The starting design is a 66-residue helical minibinder that sits against an ESX-1 secretion-associated protein from Mycobacteriales.

Target sequence: MTSPKDQTPQQQDRYEIFNRNRTIGVSTVPGGAVNGVFLHESVRQMNERNLTREILSVASVASMRGRLGVRERMEAAAAANGTTVPASAFEVLPDAPTAEQYEQYKRETLRY

Starting binder: MRKLKFKSPEEFERFFRRLVEVFSEEVLKQILRSLGVDDPDEVLAKGLAALKNGNFEEFIKEFFED

A model of the two together, with the target as the first chain:
């Protein structure tokens, strides 16, 4: 088992989200596709329903983080050009949350 | 060969069906390996076939029951 993912890479190649006791982790790319799952061996002792719920909850938060990542990239590109992204651009993108929407969802879903 | 313990074929079917809808085959293999499955490629292929054919009881006997 490798260590839980650190915050690297800071170039936002992927995003890693863990449950509270860090036994389940999911990583996603910008846009929200899952590219990895980490399960500590202790999860083998969980009942099937709880294991399924936990995996899917962590994956859902990680996917939303990846969609926030697309918004972050658009905002960074606009700022580099001295402009801003119109709010309407995000209304036509599928499910591109704000950072505030993401943090609220994370708190509600993972119940830290 | 390491076998997962589920109380019934229905529990495994619910687990597998829910995860198959969310994760790619490569990620599903990672999950199966983490759960102690020795041959994730074979188990994934047969599990997907069992979902299509609805015959999880035979699949469970081969890989998961004991």
């Amino acid at each position: 088992m490798t260590s839980p993912k650190d915050q690297t890479p800071q170039q936002q190649d992927r995003y890693e989200i863990f449950n509270r006791n860090r036994t389940i982790g999911v990583s996603t790319v910008p846009g929200g596709a899952v590219n990895g799952v980490f399960l500590h061996e202790s999860v083998r002792q969980m009942n099937e329903r709880n294991l399924t719920r936990e995996i899917l909850s962590v994956a859902s938060v990680a996917s939303m983080r990846g969609r926030l990542g697309v918004r972050e990239r658009m905002e960074a590109a606009a700022a580099a050009n001295g402009t801003t992204v119109p709010a309407s651009a995000f209304e036509v993108l599928p499910d591109a949350p704000t950072a505030e929407q993401y943090e609220q969802y994370k708190r509600e879903t993972l119940r830290y | 060969m390491r076998k997962l313990k589920f109380k019934s074929p229905e529990e495994f079917e619910r687990f597998f069906r829910r995860l198959v809808e969310v994760f790619s085959e490569e990620v599903l293999k990672q999950i199966l390996r983490s759960l102690g499955v020795d041959d994730p490629d074979e188990v994934l292929a047969k599990g997907l076939a069992a979902l299509k054919n609805g015959n999880f009881e035979e699949f469970i006997k081969e890989f998961f029951e004991d």

All structures and outcomes here come from prediction rather than measurement, so real binding may differ.

The binder's first helix lays Phe15, Arg18, Leu19 and Val22 along a target helix that presents Glu48, Leu51, Thr52, Ile55 and Leu56. In the following loop, binder Phe23 reaches target Val34, Val37, Ile55 and Ala59. The second helix runs along a target strand, covering Asn35, Val37 and Leu39, and binder Gln30 hydrogen-bonds to the backbone of target Val37.

## Mutant 1: S34G

S34G is expected to help. Binder Ser34, in the second helix, rests against target Leu39 and makes a backbone hydrogen bond to target Arg44. Glycine keeps that bond and gives up the Leu39 contact, while binder Glu11 no longer sits close to the like charge of target Glu48. Removing the side chain may let the binder settle a little differently. This mutant becomes the current lead.

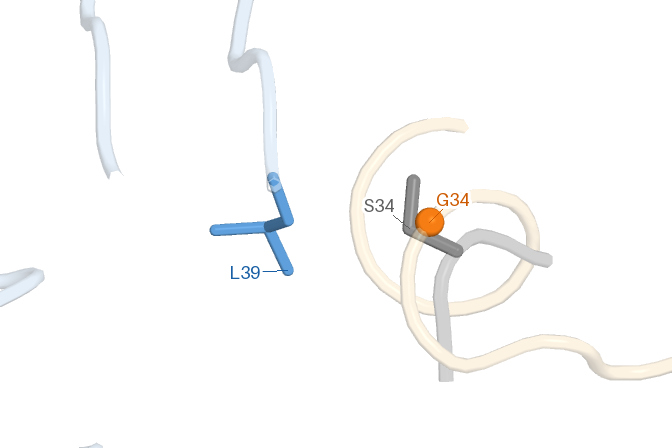
S34G beside target Leu39, with the old side chain in gray, the new residue in orange and the target in blue. Here and below, any dashes link polar atoms that lie close in one sampled model; the text counts only contacts that most of the models share.

## Mutant 2: G47A

With G47A, the modelled interaction gets stronger. Position 47 lies in the binder's third helix, and neither residue has a lasting contact with the target, so the interface offers no explanation. Alanine favors helices more than glycine does and may steady the fold. The change is carried forward alongside S34G.

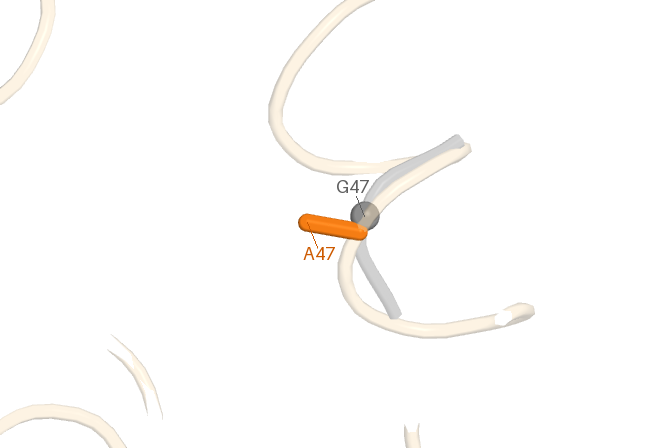
G47A, with no target residue near enough to be drawn.

## Mutant 3: L19F+V27M

L19F+V27M underperforms badly in silico and is dropped. Binder Phe19 keeps leucine's contacts with target Ile55 and Leu56 and adds Thr52. Binder Met27 keeps valine's contacts with target Val34, Asn35 and Val37 and adds Gly36.

Elsewhere, though, binder Phe15 comes away from target Leu51 and Ile55, and the current lead's salt bridge between binder Arg14 and target Glu48 disappears. The extra bulk may push the first helix out of place, but neither change can be blamed alone.

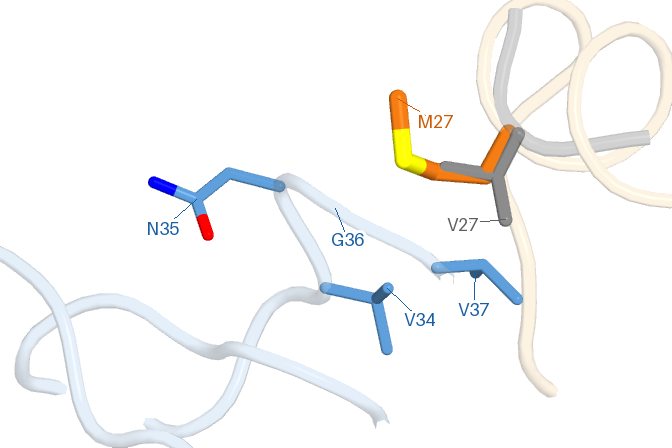
V27M with target Val34, Asn35, Gly36 and Val37.

## Mutant 4: F15N

F15N is expected to hurt. In the binder's first helix, Phe15 lies against target Leu51, Thr52 and Ile55. Asparagine still touches Thr52 and hydrogen-bonds to target Glu48, but leaves the two hydrophobic residues. Binder Arg14 also loses its salt bridge, and binder Arg18 its contact with target Thr52. A small polar amide probably suits this greasy patch poorly, even with a new hydrogen bond. Phe15 stays.

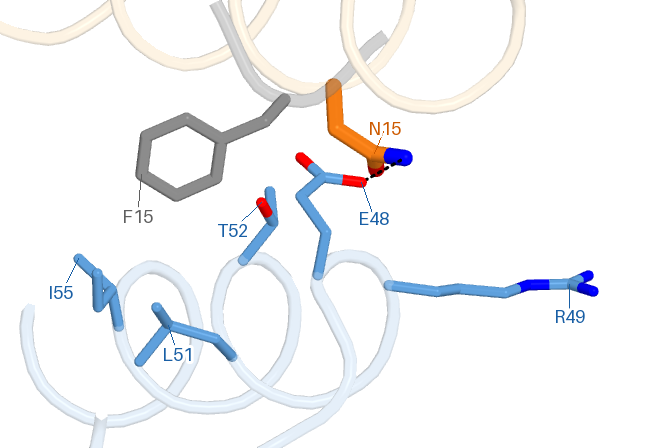
F15N among target Glu48, Arg49, Leu51, Thr52 and Ile55.

## Mutant 5: K5D+G34I

The modelled interaction gets much weaker with K5D+G34I. In the current lead, binder Lys5 only grazes target Arg44 from a loop, and binder Gly34 makes its backbone hydrogen bond to the same residue. The mutant cannot be placed reliably on the target, so there are no new contacts to compare. A branched isoleucine might crowd the target strand, or the charge reversal at position 5 might contribute. Neither change is kept.

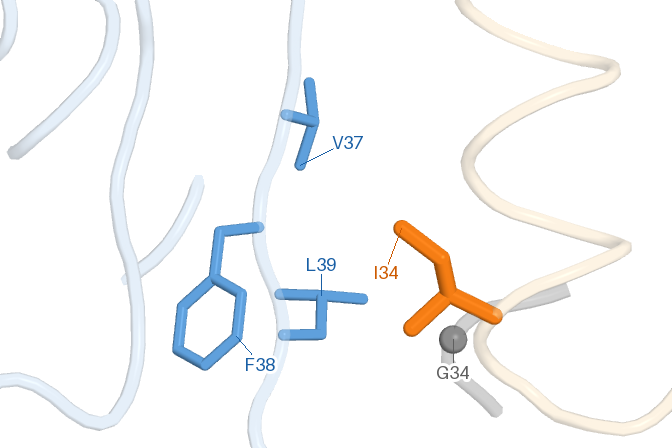
G34I with target Val37, Phe38 and Leu39.

## Mutant 6: G34A

G34A underperforms the current lead in silico. Alanine preserves the backbone hydrogen bond to target Arg44 and restores the contact with target Leu39 that serine had. Both small side chains thus touch Leu39 and fare worse than glycine, which suggests that this contact alone brings no benefit. The contacts do not show where the penalty comes from. Binder Gly34 remains.

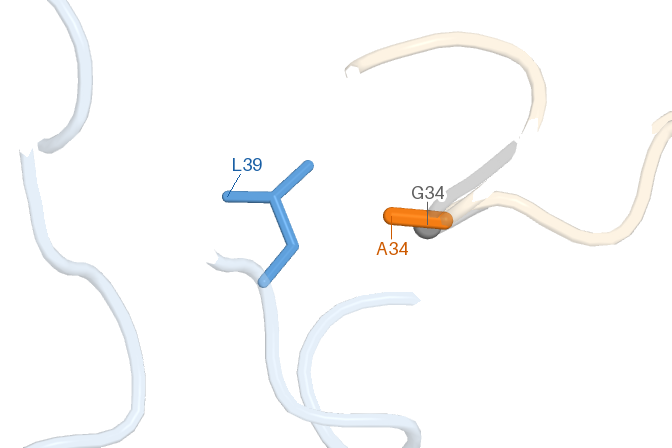
G34A next to target Leu39.

## Mutant 7: K7F+I60K

K7F+I60K outperforms the current lead in silico. Binder Lys7, in the opening loop, has no stable partner on the target, whereas Phe7 lies against target Glu48. Binder Phe6 gives up its contact with that glutamate, and binder Phe15 gains one. Position 60, in the binder's fourth helix, stays off the interface as either residue.

The new ring may usefully cover the nonpolar stretch of the glutamate side chain, but an indirect effect of Lys60 cannot be excluded. Both changes join S34G and G47A in the current lead.

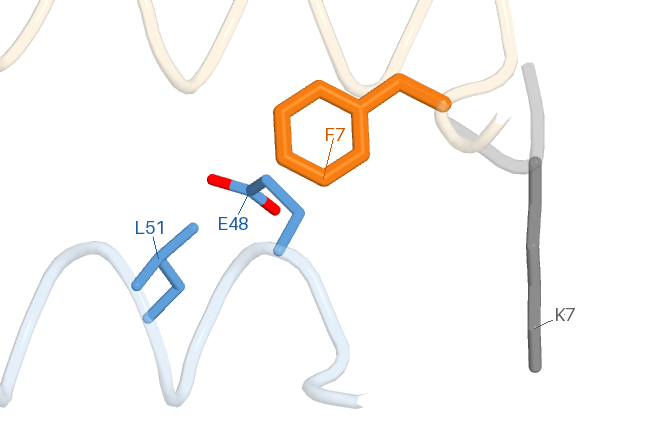
K7F with target Glu48 and Leu51.

## Mutant 8: F63Y

F63Y leaves the modelled interaction about where it was. Neither phenylalanine nor tyrosine makes a persistent target contact from this spot in the binder's fourth helix, so the added hydroxyl has no apparent partner across the interface. The change is not adopted.

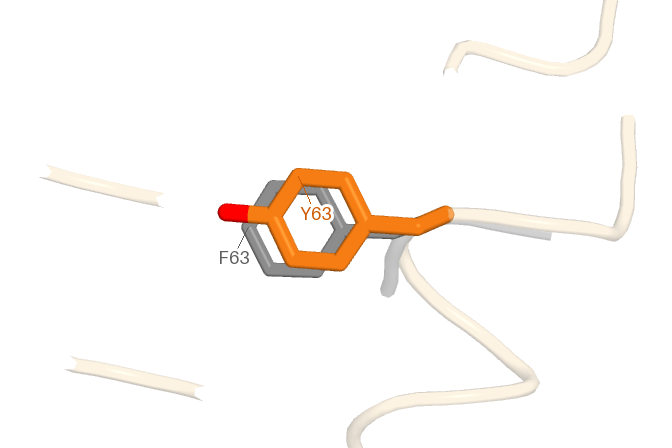
F63Y, with no target residue within drawing range.

## Mutant 9: E11A

E11A is expected to make little difference. Binder Glu11, in the first helix, touches target Glu48, and alanine does too. Removing one of two neighboring acids can relieve repulsion, but their charges are not close in the current lead, so there may be little to relieve. Glu11 stays.

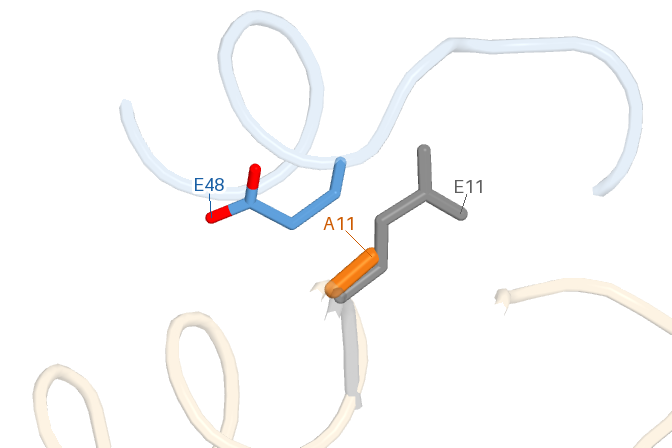
E11A beside target Glu48.

## Mutant 10: D66Q

D66Q performs on a par with the current lead in silico. This is the binder's C-terminal residue, and it has no regular contact with the target as aspartate or glutamine. Its charge appears unimportant to the interface, and Asp66 is retained.

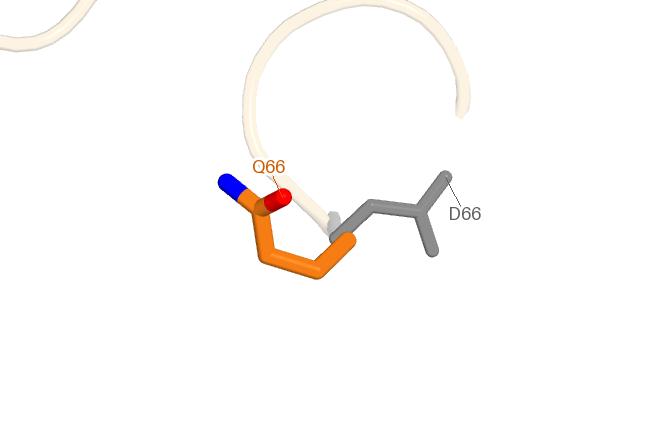
D66Q, with no target residue close enough to show.

## Mutant 11: G34Y

With G34Y, the modelled interaction is essentially unchanged. Tyrosine keeps the backbone hydrogen bond to target Arg44 and adds contacts with target Phe38 and Leu39. This argues against a simple rule that binder position 34 must be tiny. Perhaps a side chain here carries a cost that the ring repays by reaching Phe38, which serine and alanine do not. The current lead keeps glycine.

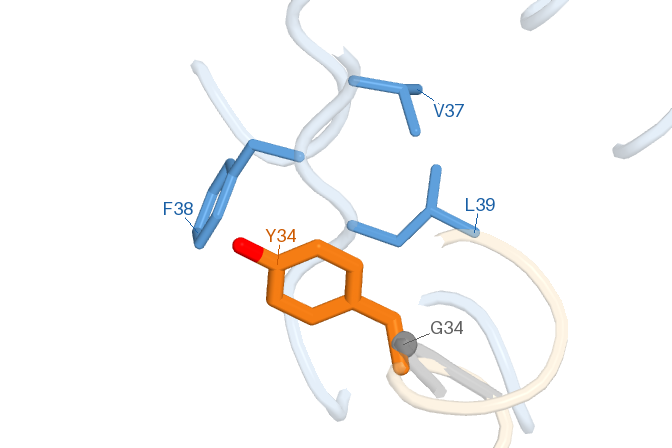
G34Y with target Val37, Phe38 and Leu39.

## Mutant 12: E11D

E11D is expected neither to help nor to hurt. Aspartate maintains the contact with target Glu48 and brings the two negative charges close, without an evident penalty. Together with the alanine result, this suggests that binder position 11 is fairly permissive. The change is left out.

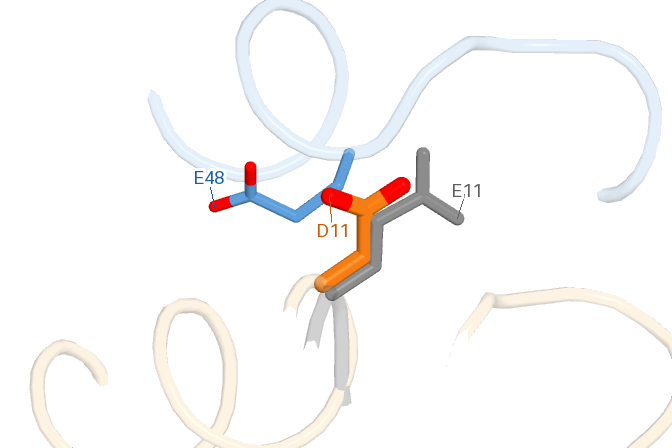
E11D next to target Glu48.

## Mutant 13: L35I

L35I roughly matches the current lead in silico. Binder Leu35, in the second helix, leans on target Leu39 and makes a backbone hydrogen bond to target Arg44. Isoleucine only brushes target Leu39, Arg44 and Leu51. The looser fit has no clear cost, so leucine's exact contacts seem dispensable when a similar hydrophobic residue replaces it. Leu35 stays.

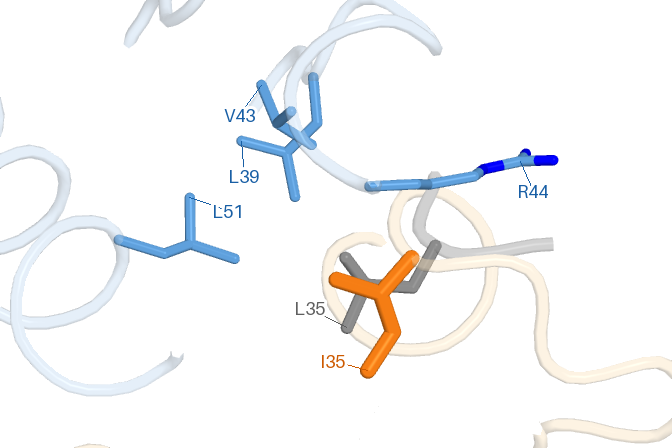
L35I among target Leu39, Val43, Arg44 and Leu51.

## Mutant 14: L19V

The modelled interaction holds about level with L19V. Binder Leu19 reaches target Ile55 and Leu56, while the shorter valine has no consistent target contact. Binder Phe15 picks up target Thr52, which may partly compensate. Trimming this side chain appears tolerable but brings no gain, so the current lead is unchanged.

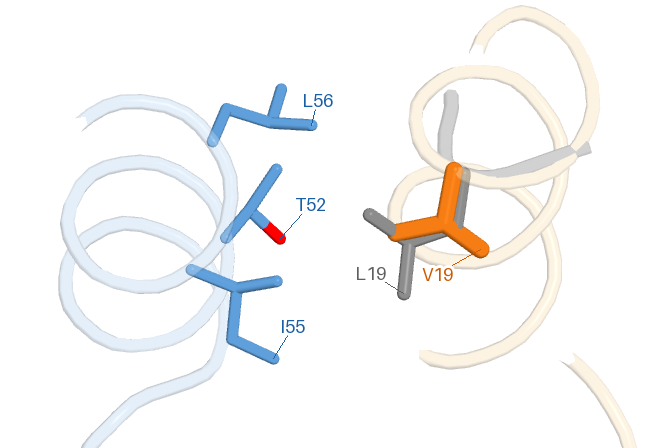
L19V with target Thr52, Ile55 and Leu56.

## Mutant 15: R14F+L35M

R14F+L35M is expected to hurt a great deal. Binder Arg14, in the first helix, forms a salt bridge with target Glu48 while sitting near the positive charge of target Arg49. Phenylalanine removes that repulsion and rests against Arg49, but forfeits the bridge. Binder Met35 touches target Leu51 in place of leucine's Leu39 contact and backbone bond to Arg44.

Binder Phe15 also loses target Glu48, Leu51 and Ile55, and the charge of binder Glu11 moves close to that of Glu48. Since L35I is tolerated, the lost salt bridge is a reasonable suspect, but methionine could also be displacing Phe15 from Leu51. The pair is discarded.

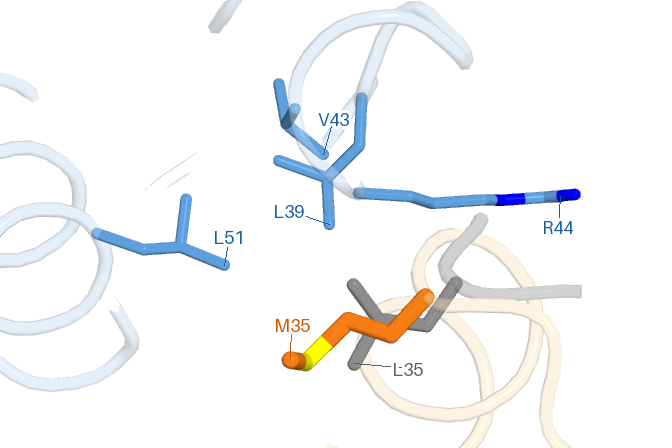
L35M among target Leu39, Val43, Arg44 and Leu51.

## Mutant 16: D39E+F63Y

D39E+F63Y comes out about even with the current lead in silico. Binder position 39 is in a loop and position 63 in the fourth helix, and neither engages the target steadily before or after. Both are conservative changes away from the interface, which fits the flat result. Neither is carried forward.

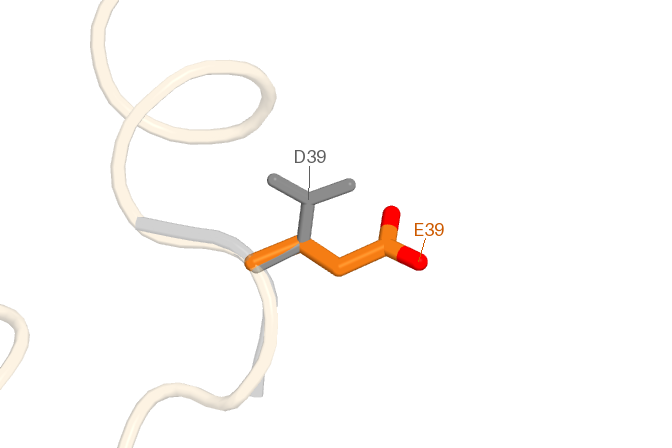
D39E, with no target residue near enough to appear.

## Mutant 17: F15L

F15L is expected to have little net effect. Binder Phe15 contacts target Glu48, Leu51 and Ile55, whereas leucine retains only Glu48, and binder Leu35 loses its backbone bond to target Arg44. Asparagine also gives up Leu51 and Ile55 but fares worse against an earlier lead, so those contacts alone do not explain the difference. Leucine may get by because it is nonpolar and leaves the binder's Arg14 salt bridge intact. Phe15 is retained.

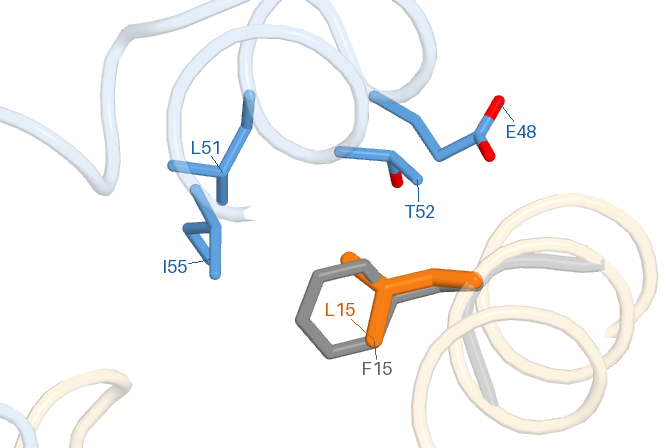
F15L with target Glu48, Leu51, Thr52 and Ile55.

## Mutant 18: R18N+F23Y

With R18N+F23Y, the modelled interaction gets far weaker. Binder Arg18 stretches across target Thr52 and Leu56, and the shorter asparagine reaches only Thr52. Binder Tyr23 keeps phenylalanine's contacts with target Val34, Ile55, Leu56 and Ala59, but brings a hydroxyl into nonpolar surroundings. Reduced cover over Leu56, the cost of burying that hydroxyl, or both could be responsible. The current lead stands.

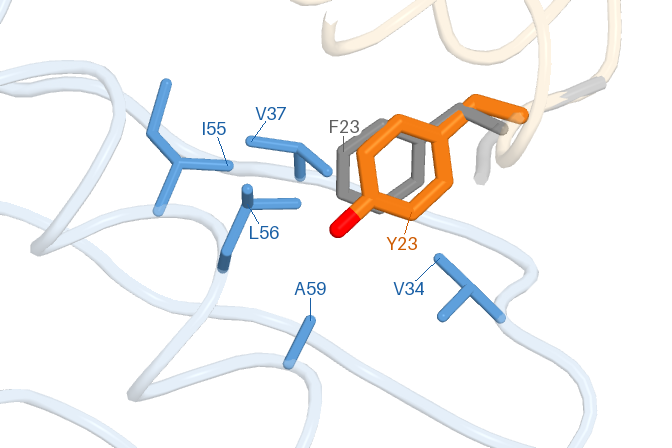
F23Y with target Val34, Val37, Ile55, Leu56 and Ala59.

## The resulting design

The best design overall is mutant 7, which carries K7F+S34G+G47A+I60K. It outperforms the starting binder by a wide margin in silico, and its interface is predicted with confidence.

Final binder: MRKLKFFSPEEFERFFRRLVEVFSEEVLKQILRGLGVDDPDEVLAKALAALKNGNFEEFKKEFFED

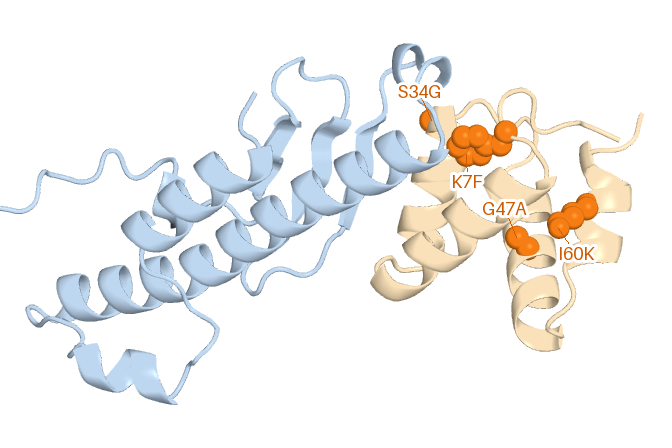
The final complex, with the target in pale blue, the binder in pale orange and the side chains that differ from the start as orange spheres.

## What this target wants

The predictions favor nonpolar cover over target Leu51, Ile55, Leu56 and Ala59, supplied by binder Phe15, Leu19, Val22 and Phe23, with the long side chain of Arg18 alongside. Leucine at 15 and valine at 19 are each tolerated. Around target Glu48, the favored arrangement has a salt bridge from binder Arg14 and a ring from Phe7, although neither is tested alone.

Along the target strand, the modelled interface rests on hydrophobic binder residues at 27, 31 and 35, the Gln30 hydrogen bond to target Val37, and backbone bonds to target Arg44. Glycine is preferred over serine or alanine at binder position 34, with tyrosine about as good. Away from the interface, alanine is favored over glycine at binder position 47.

The predictions argue against asparagine at binder position 15 and against the pairs L19F+V27M, K5D+G34I, R14F+L35M and R18N+F23Y. More broadly, they suggest keeping polar groups off the hydrophobic patch and avoiding new contacts that come at the expense of the Arg14 salt bridge and the seating of the first helix.